# Shaping a minibinder for an AbiEii/AbiGii toxin family protein

A leucine on one of the target's helices offers a hydrophobic foothold amid lysines and acidic side chains. The target is a nucleotidyl transferase of the AbiEii/AbiGii toxin family, from candidate bacterial phyla, and the binder is a helical protein of 66 residues.

Target sequence: MEQSKTADGIKIDSLLDIAVNKTFTIYQKPRGRDFIDLYLIIKEKEWSFTDLRKKARSKFETHMDPLQMAKQLLEADIVVDYPRMLLPLEPKIWQDFWKQEAAKLKNEALV

Starting binder: QSALERRFRQLKDVLRVLFERLQVDEEDERRFRRLRREYRRRGRASRRIVRELRRLAVSILSERFQ

This is the structural model for those sequences.
């Protein structure tokens, strides 16, 4: 994807693509680090998971069912594949974030 | 019909996770059991069964995270 921004804009576009890819990975077959990495990106950049899901739908040309995604987000605490001692962030913080994102998906599943 | 069966299985899996991960009241559990019984009696999914499973999942998420 060609970029017309400054060096900071090029860095942001690359990070956005990483975040979009991790969003799709979480829908399919997440690793524990995917939840942690995406949480940190969202908090630092103040990006919206809703917008990332829209971008992932466009990039991968795949509808991501909101209730299926909610299921994936609620299982964040059992998909752990990294040593705990390497994580200074308390797991509850990012796990609660993903639980709240799962709850928001109910609004897209009405009807 | 195969699309309905896939959706039924998907929603059943969703609800199992919701019941495991969230505190769900007895009424919601009874609703799930009734819908699974209806599926077994019918022998196949229907639009009504799928719709009610979806509504149940939404209800559970709404109650837990207000």
């Amino acid at each position: 994807m060609e970029q017309s921004k400054t060096a900071d804009g090029i860095k942001i576009d690359s990070l956005l693509d990483i975040a979009v890819n991790k969003t799709f990975t979480i829908y399919q077959k997440p690793r524990g680090r995917d939840f942690i990495d995406l949480y940190l990106i969202i908090k630092e950049k103040e990006w919206s998971f809703t917008d990332l899901r829209k971008k992932a739908r466009s990039k991968f040309e795949t509808h991501m069912d909101p209730l299926q995604m909610a299921k994936q987000l609620l299982e964040a605490d059992i998909v752990v594949d990294y040593p705990r001692m390497l994580l200074p962030l308390e797991p509850k913080i990012w796990q609660d974030f993903w639980k709240q994102e799962a709850a928001k998906l109910k609004n897209e599943a009405l009807v | 019909q195969s699309a309905l069966e896939r959706r039924f299985r998907q929603l059943k899996d969703v609800l199992r996770v919701l019941f495991e991960r969230l505190q769900v009241d007895e009424e919601d559990e009874r609703r799930f059991r009734r819908l699974r019984r209806e599926y077994r009696r019918r022998g196949r999914a229907s639009r009504r069964i799928v719709r009610e499973l979806r509504r149940l999942a939404v209800s559970i998420l709404s109650e837990r995270f207000q």

All structures and binding effects here are computed estimates, and none is measured. Each mutant is built from and compared with the baseline, the best design so far. Mutations are always in the binder.

## 1. Position 13

Problem: What does valine in place of Asp13, in helix 1, achieve?

Solution: Predicted binding is essentially unchanged. The aspartate only grazes target Lys71, while valine packs against it, but the added contact brings no clear benefit. Asp13 stays.

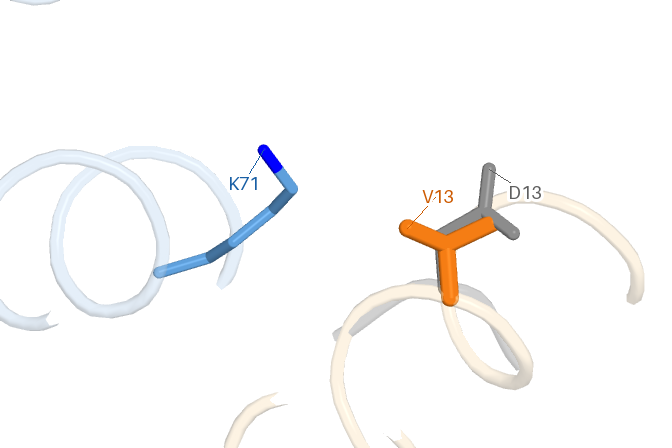
Valine in place of Asp13 beside Lys71, with the old side chain gray, the new one orange and target residues blue. Each close-up shows one of several predicted models, with close polar atoms joined by dashes; the discussion ignores those that don't recur across predictions.

## 2. Positions 11 and 22

Problem: How does alanine in place of Leu11 (helix 1) fare with histidine in place of Leu22 (a loop)?

Solution: Predicted affinity is lower. Position 11 loses its light touch on target Leu67, and histidine only brushes target Leu74, where leucine packed. Binder Arg54 replaces Arg7 as the salt-bridge partner of target Asp65, and binder Val17 leaves target Glu75. Lost hydrophobic contact may explain the decline, and both leucines stay.

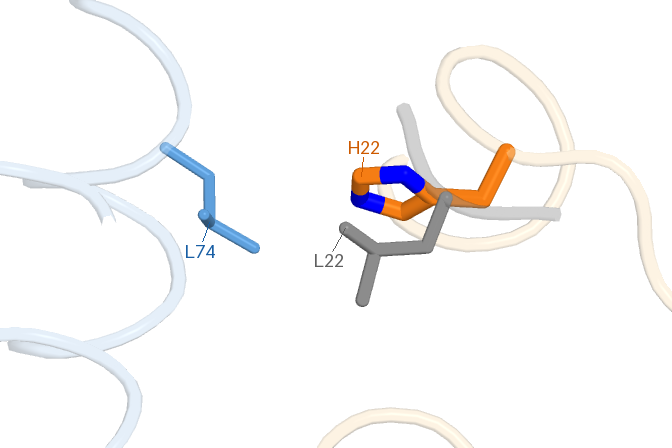
Histidine in place of Leu22, with target Leu74.

## 3. Position 62

Problem: What follows from glutamine in place of Ser62, in helix 3?

Solution: Predicted binding is reduced. Serine rests against target Lys106, whereas the longer glutamine merely skims Lys106 and Leu110. Losing that close fit is the likely cost, and serine is kept.

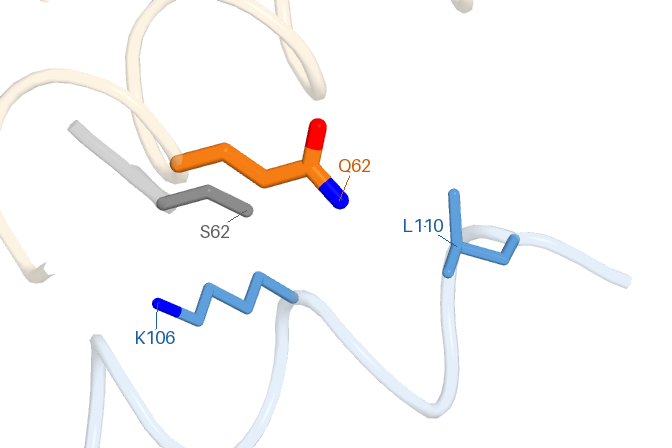
Glutamine in place of Ser62, with target Lys106 and Leu110.

## 4. Positions 10 and 17

Problem: How does helix 1 respond to tyrosine in place of both Gln10 and Val17?

Solution: The mutant underperforms badly in silico and is dropped. Gln10 lightly touches target Tyr27, Asp65 and Gln68, and Val17 sits against target Lys71 and Glu75. With the tyrosines, no reliable complex emerges. Either ring might be too bulky.

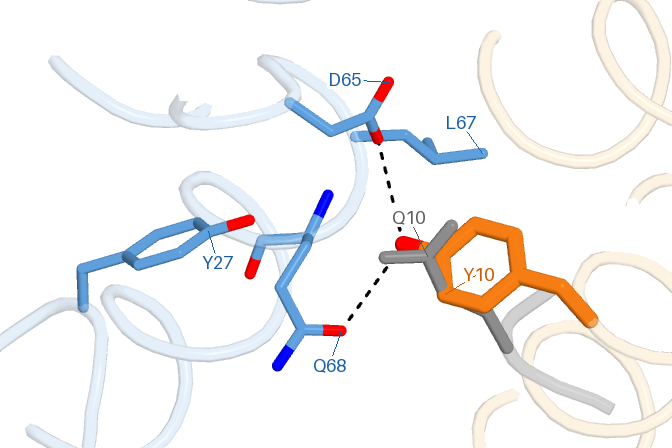
Tyrosine in place of Gln10, with target Tyr27, Asp65, Leu67 and Gln68.

## 5. Positions 17 and 62

Problem: What about phenylalanine in place of Val17 with aspartate in place of Ser62?

Solution: Predicted affinity is far lower, so the baseline stands. Valine's packing on target Lys71 and Glu75 and serine's on target Lys106 give way to an uncertain pose. Crowding at position 17 is plausible, but the aspartate could equally be responsible.

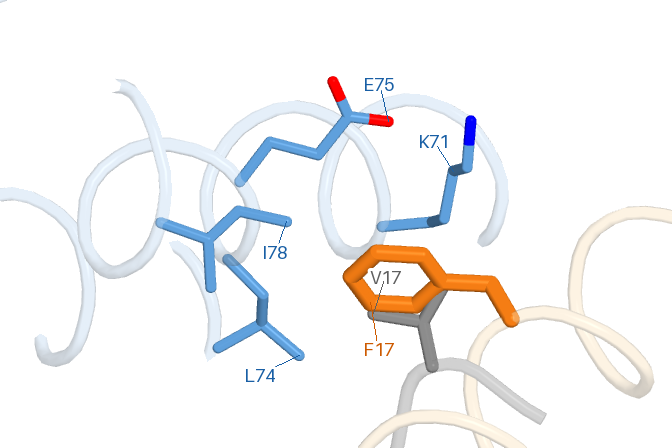
Phenylalanine in place of Val17, with target Lys71, Leu74, Glu75 and Ile78.

## 6. Position 10

Problem: What is the effect of leucine in place of Gln10?

Solution: This mutant underperforms in silico and is set aside. Leucine firms up glutamine's faint contact with target Gln68, but binder Arg7 loses its salt bridge to target Asp65. The branched side chain may suit Gln68 while fitting poorly beside Asp65.

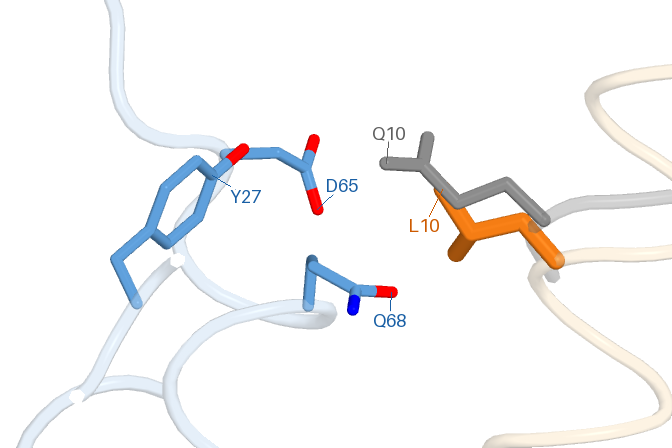
Leucine in place of Gln10, with target Tyr27, Asp65 and Gln68.

## 7. Positions 57 and 62

Problem: How does helix 3 take arginine in place of Ala57 and alanine in place of Ser62?

Solution: Predicted binding is sharply reduced, and neither mutation is kept. The original residues lie against target Leu67 and Lys106, respectively, and the mutant cannot be placed with confidence. A long, charged arginine probably suits Leu67 poorly, though its effect is not isolated.

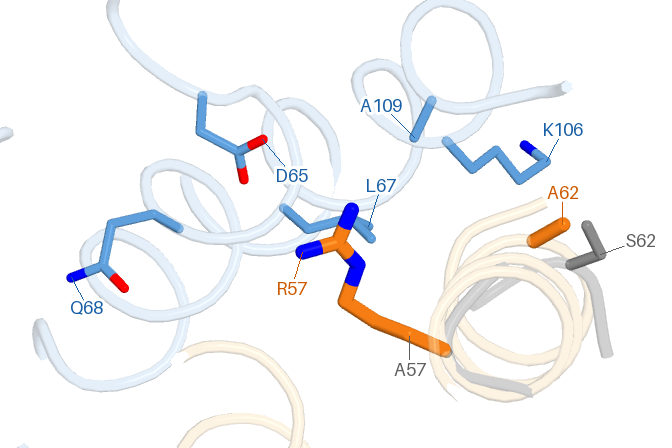
Arginine in place of Ala57 and alanine in place of Ser62, overlaid on the baseline pose near target Leu67 and Lys106.

## 8. Positions 7 and 62

Problem: What comes of lysine in place of Arg7 (helix 1) and methionine in place of Ser62?

Solution: Predicted affinity is lower, leaving the baseline intact. Lysine lacks arginine's salt bridge to target Asp65, which binder Arg54 takes over. Methionine reaches target Leu110 as well as Lys106, and binder Val58 gains target Leu67. However, binder Leu22 and Leu61 lose their packing on target Leu74 and Lys106, respectively, perhaps outweighing those gains.

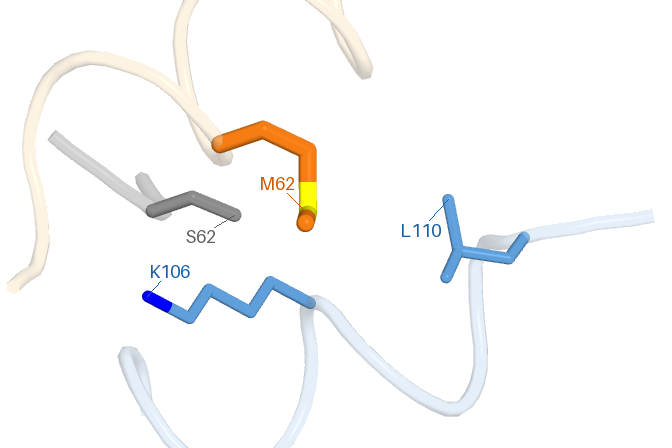
Methionine in place of Ser62, with target Lys106 and Leu110.

## 9. Positions 61 and 65

Problem: How do arginine in place of Leu61 (helix 3) and isoleucine in place of Phe65 (the terminal loop) perform?

Solution: They underperform severely in silico and are discarded. In the baseline, Leu61 leans on target Lys106, and Phe65 covers target Leu74, Lys99 and Ala103. The mutant has no dependable pose, possibly because arginine brings positive charge up against Lys106.

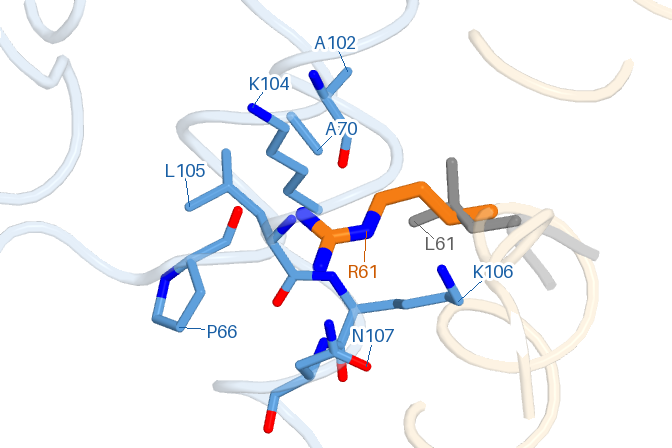
Arginine in place of Leu61, overlaid on the baseline pose near target Ala70, Ala102 and Lys106.

## 10. Positions 7 and 9

Problem: What happens with glutamate in place of Arg7 and phenylalanine in place of Arg9, both in helix 1?

Solution: Predicted binding is improved, and this becomes the baseline. Position 7 gives up its salt bridge to target Asp65, and neither new residue holds a steady target contact. Elsewhere, binder Leu11 packs on target Leu67, binder Asp13 forms a salt bridge with target Lys71, and binder Arg21 hydrogen-bonds to the backbone of target Leu74. Binder Leu22 and Phe65 lose target Leu74 and Lys99, respectively. Helix 1 may settle better, but neither mutation can be credited alone.

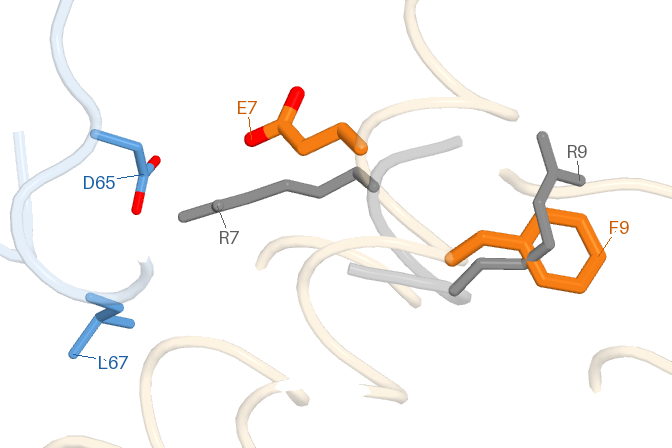
Glutamate in place of Arg7 and phenylalanine in place of Arg9, with target Asp65 and Leu67.

## 11. Position 17

Problem: What does serine in place of Val17 do?

Solution: Predicted affinity is much lower, so valine remains. It packs on target Lys71 and Glu75, whereas the serine mutant finds no convincing pose. Together with the aromatic mutants, this suggests a need for a compact hydrophobic group against the carbon stems of those charged side chains.

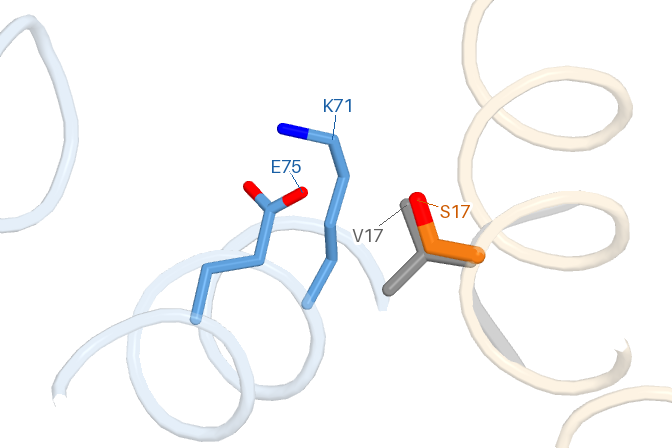
Serine in place of Val17, overlaid on the baseline pose with target Lys71 and Glu75.

## 12. Positions 61 and 62

Problem: How does isoleucine in place of Leu61 combine with leucine in place of Ser62?

Solution: Predicted binding is greatly reduced, and the pair is rejected. Both original residues contact target Lys106, while the mutant's placement is unresolved. Altered branching at 61 or added bulk at 62 could spoil the fit.

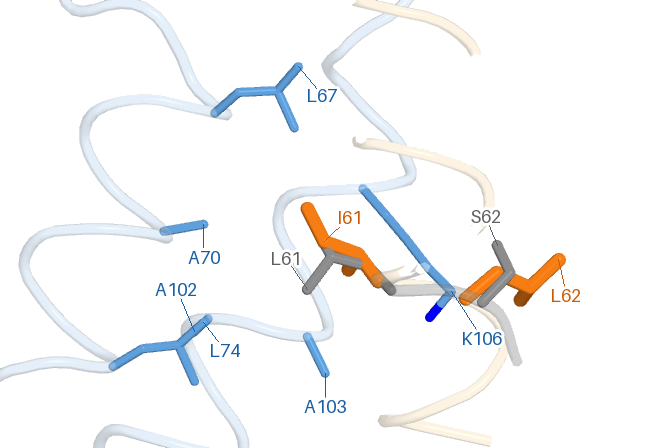
Isoleucine in place of Leu61 and leucine in place of Ser62, overlaid on the baseline pose near target Ala102, Ala103 and Lys106.

## 13. Positions 21 and 57

Problem: What results from tryptophan in place of Arg21 (helix 1) plus arginine in place of Ala57?

Solution: The mutant falls far short of the baseline in silico and goes no further. No trustworthy pose remains. Tryptophan cannot reproduce Arg21's salt bridge to target Asp77 and may miss its hydrogen bond to the target's Leu74 backbone. Arginine may also crowd target Leu67, where alanine fits.

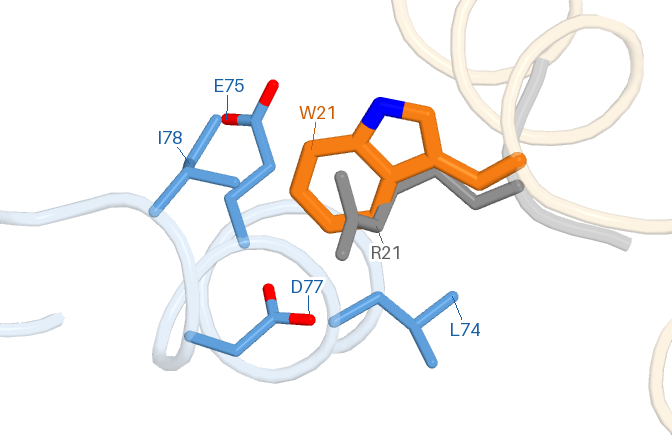
Tryptophan in place of Arg21, overlaid on the baseline pose with target Leu74, Glu75, Asp77 and Ile78.

## 14. Positions 13 and 65

Problem: Where do asparagine in place of Asp13 and isoleucine in place of Phe65 lead?

Solution: Predicted affinity is higher, and both join the baseline. Neutral asparagine gives up the salt bridge to target Lys71 and scarcely contacts it. Isoleucine keeps phenylalanine's packing on target Ala103 and adds target Lys99. That may drive the gain, although the mutations are not separated. It also points to arginine at 61 as the likelier problem in mutant 9.

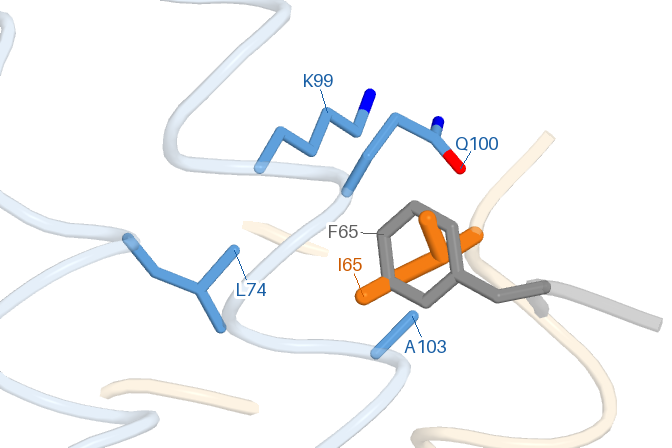
Isoleucine in place of Phe65, with target Leu74, Lys99, Gln100 and Ala103.

## 15. Positions 21 and 54

Problem: How do phenylalanine in place of Arg21 and histidine in place of Arg54 (helix 3) fare?

Solution: Predicted binding is heavily reduced, so both arginines stay. Arg21 pairs with target Asp77 and lies along target Leu74 and Ile78, while Arg54 pairs with target Asp65 and lies on target Leu67. The mutant yields no credible complex, plausibly because neither ring supplies arginine's reach and charge.

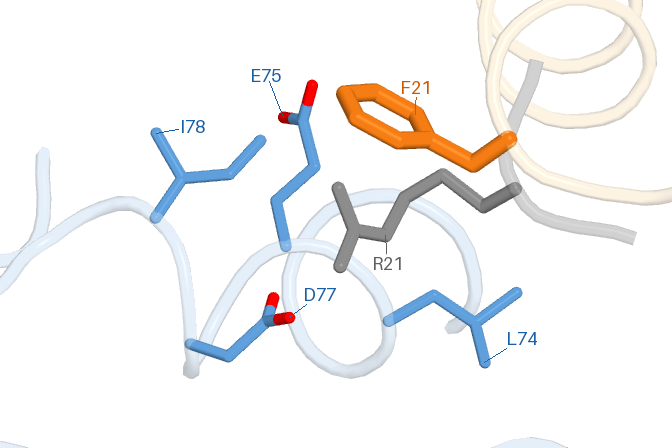
Phenylalanine in place of Arg21, overlaid on the baseline pose with target Leu74, Glu75, Asp77 and Ile78.

## 16. Position 10

Problem: What changes with methionine in place of Gln10?

Solution: The mutant outperforms the baseline in silico and is adopted. Glutamine by now packs on target Gln68, and methionine extends that packing to target Asp65. Its flexible, unbranched chain may fit better than leucine or tyrosine, though those are tested on an earlier baseline.

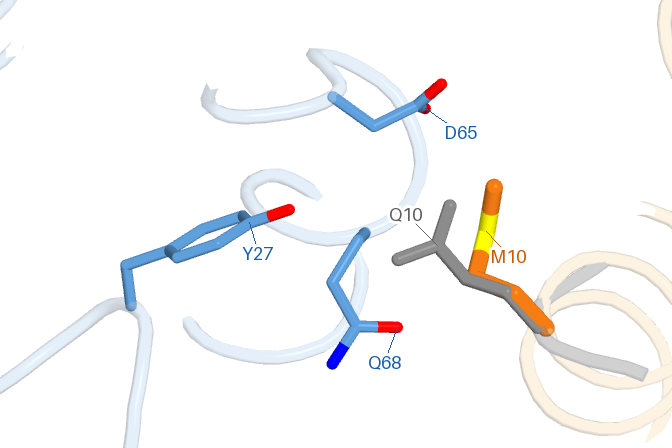
Methionine in place of Gln10, with target Tyr27, Asp65 and Gln68.

## What this target wants

The best design is mutant 16, carrying Glu7, Phe9, Met10, Asn13 and Ile65. Its modelled interface is confident, and its predicted binding is far better than the starting binder's.

Final binder: QSALEREFFMLKNVLRVLFERLQVDEEDERRFRRLRREYRRRGRASRRIVRELRRLAVSILSERIQ

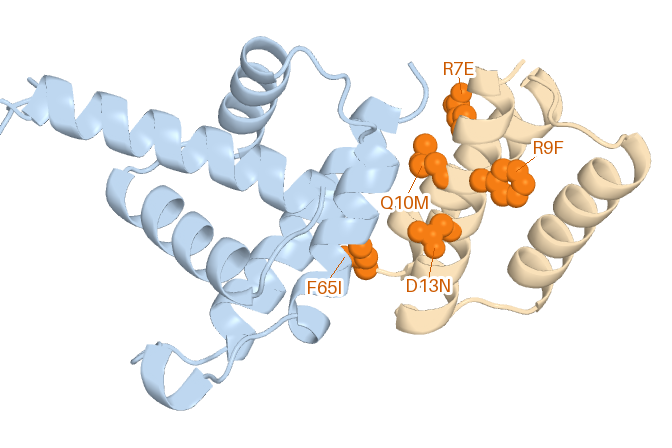
The final complex, with the target pale blue, the binder pale orange and side chains that differ from the start as orange spheres.

The predictions favor nonpolar binder residues along the target's helices: Leu11, Val14 and a small Ala57 around Leu67, Val14 and Val17 against Lys71, and Val58 on Leu110. They also favor binder Leu61 and a compact Ser62 at target Lys106, flexible Met10 across target Asp65 and Gln68, and Ile65 on target Lys99 and Ala103.

Binder Arg21 and Arg54 each combine packing, a hydrogen bond to the target backbone and a salt bridge, to target Asp77 and Asp65 respectively. Salt bridges from binder positions 7 and 13 appear dispensable, and Glu7 is tolerated even near the like-charged Asp65.

The predictions argue against serine at binder position 17, glutamine at 62 and, at least in the starting design, leucine at 10. On the weaker evidence of paired mutations, they also disfavor aromatic rings at 17 or 21, arginine at 57 or 61, and other replacements for Ser62.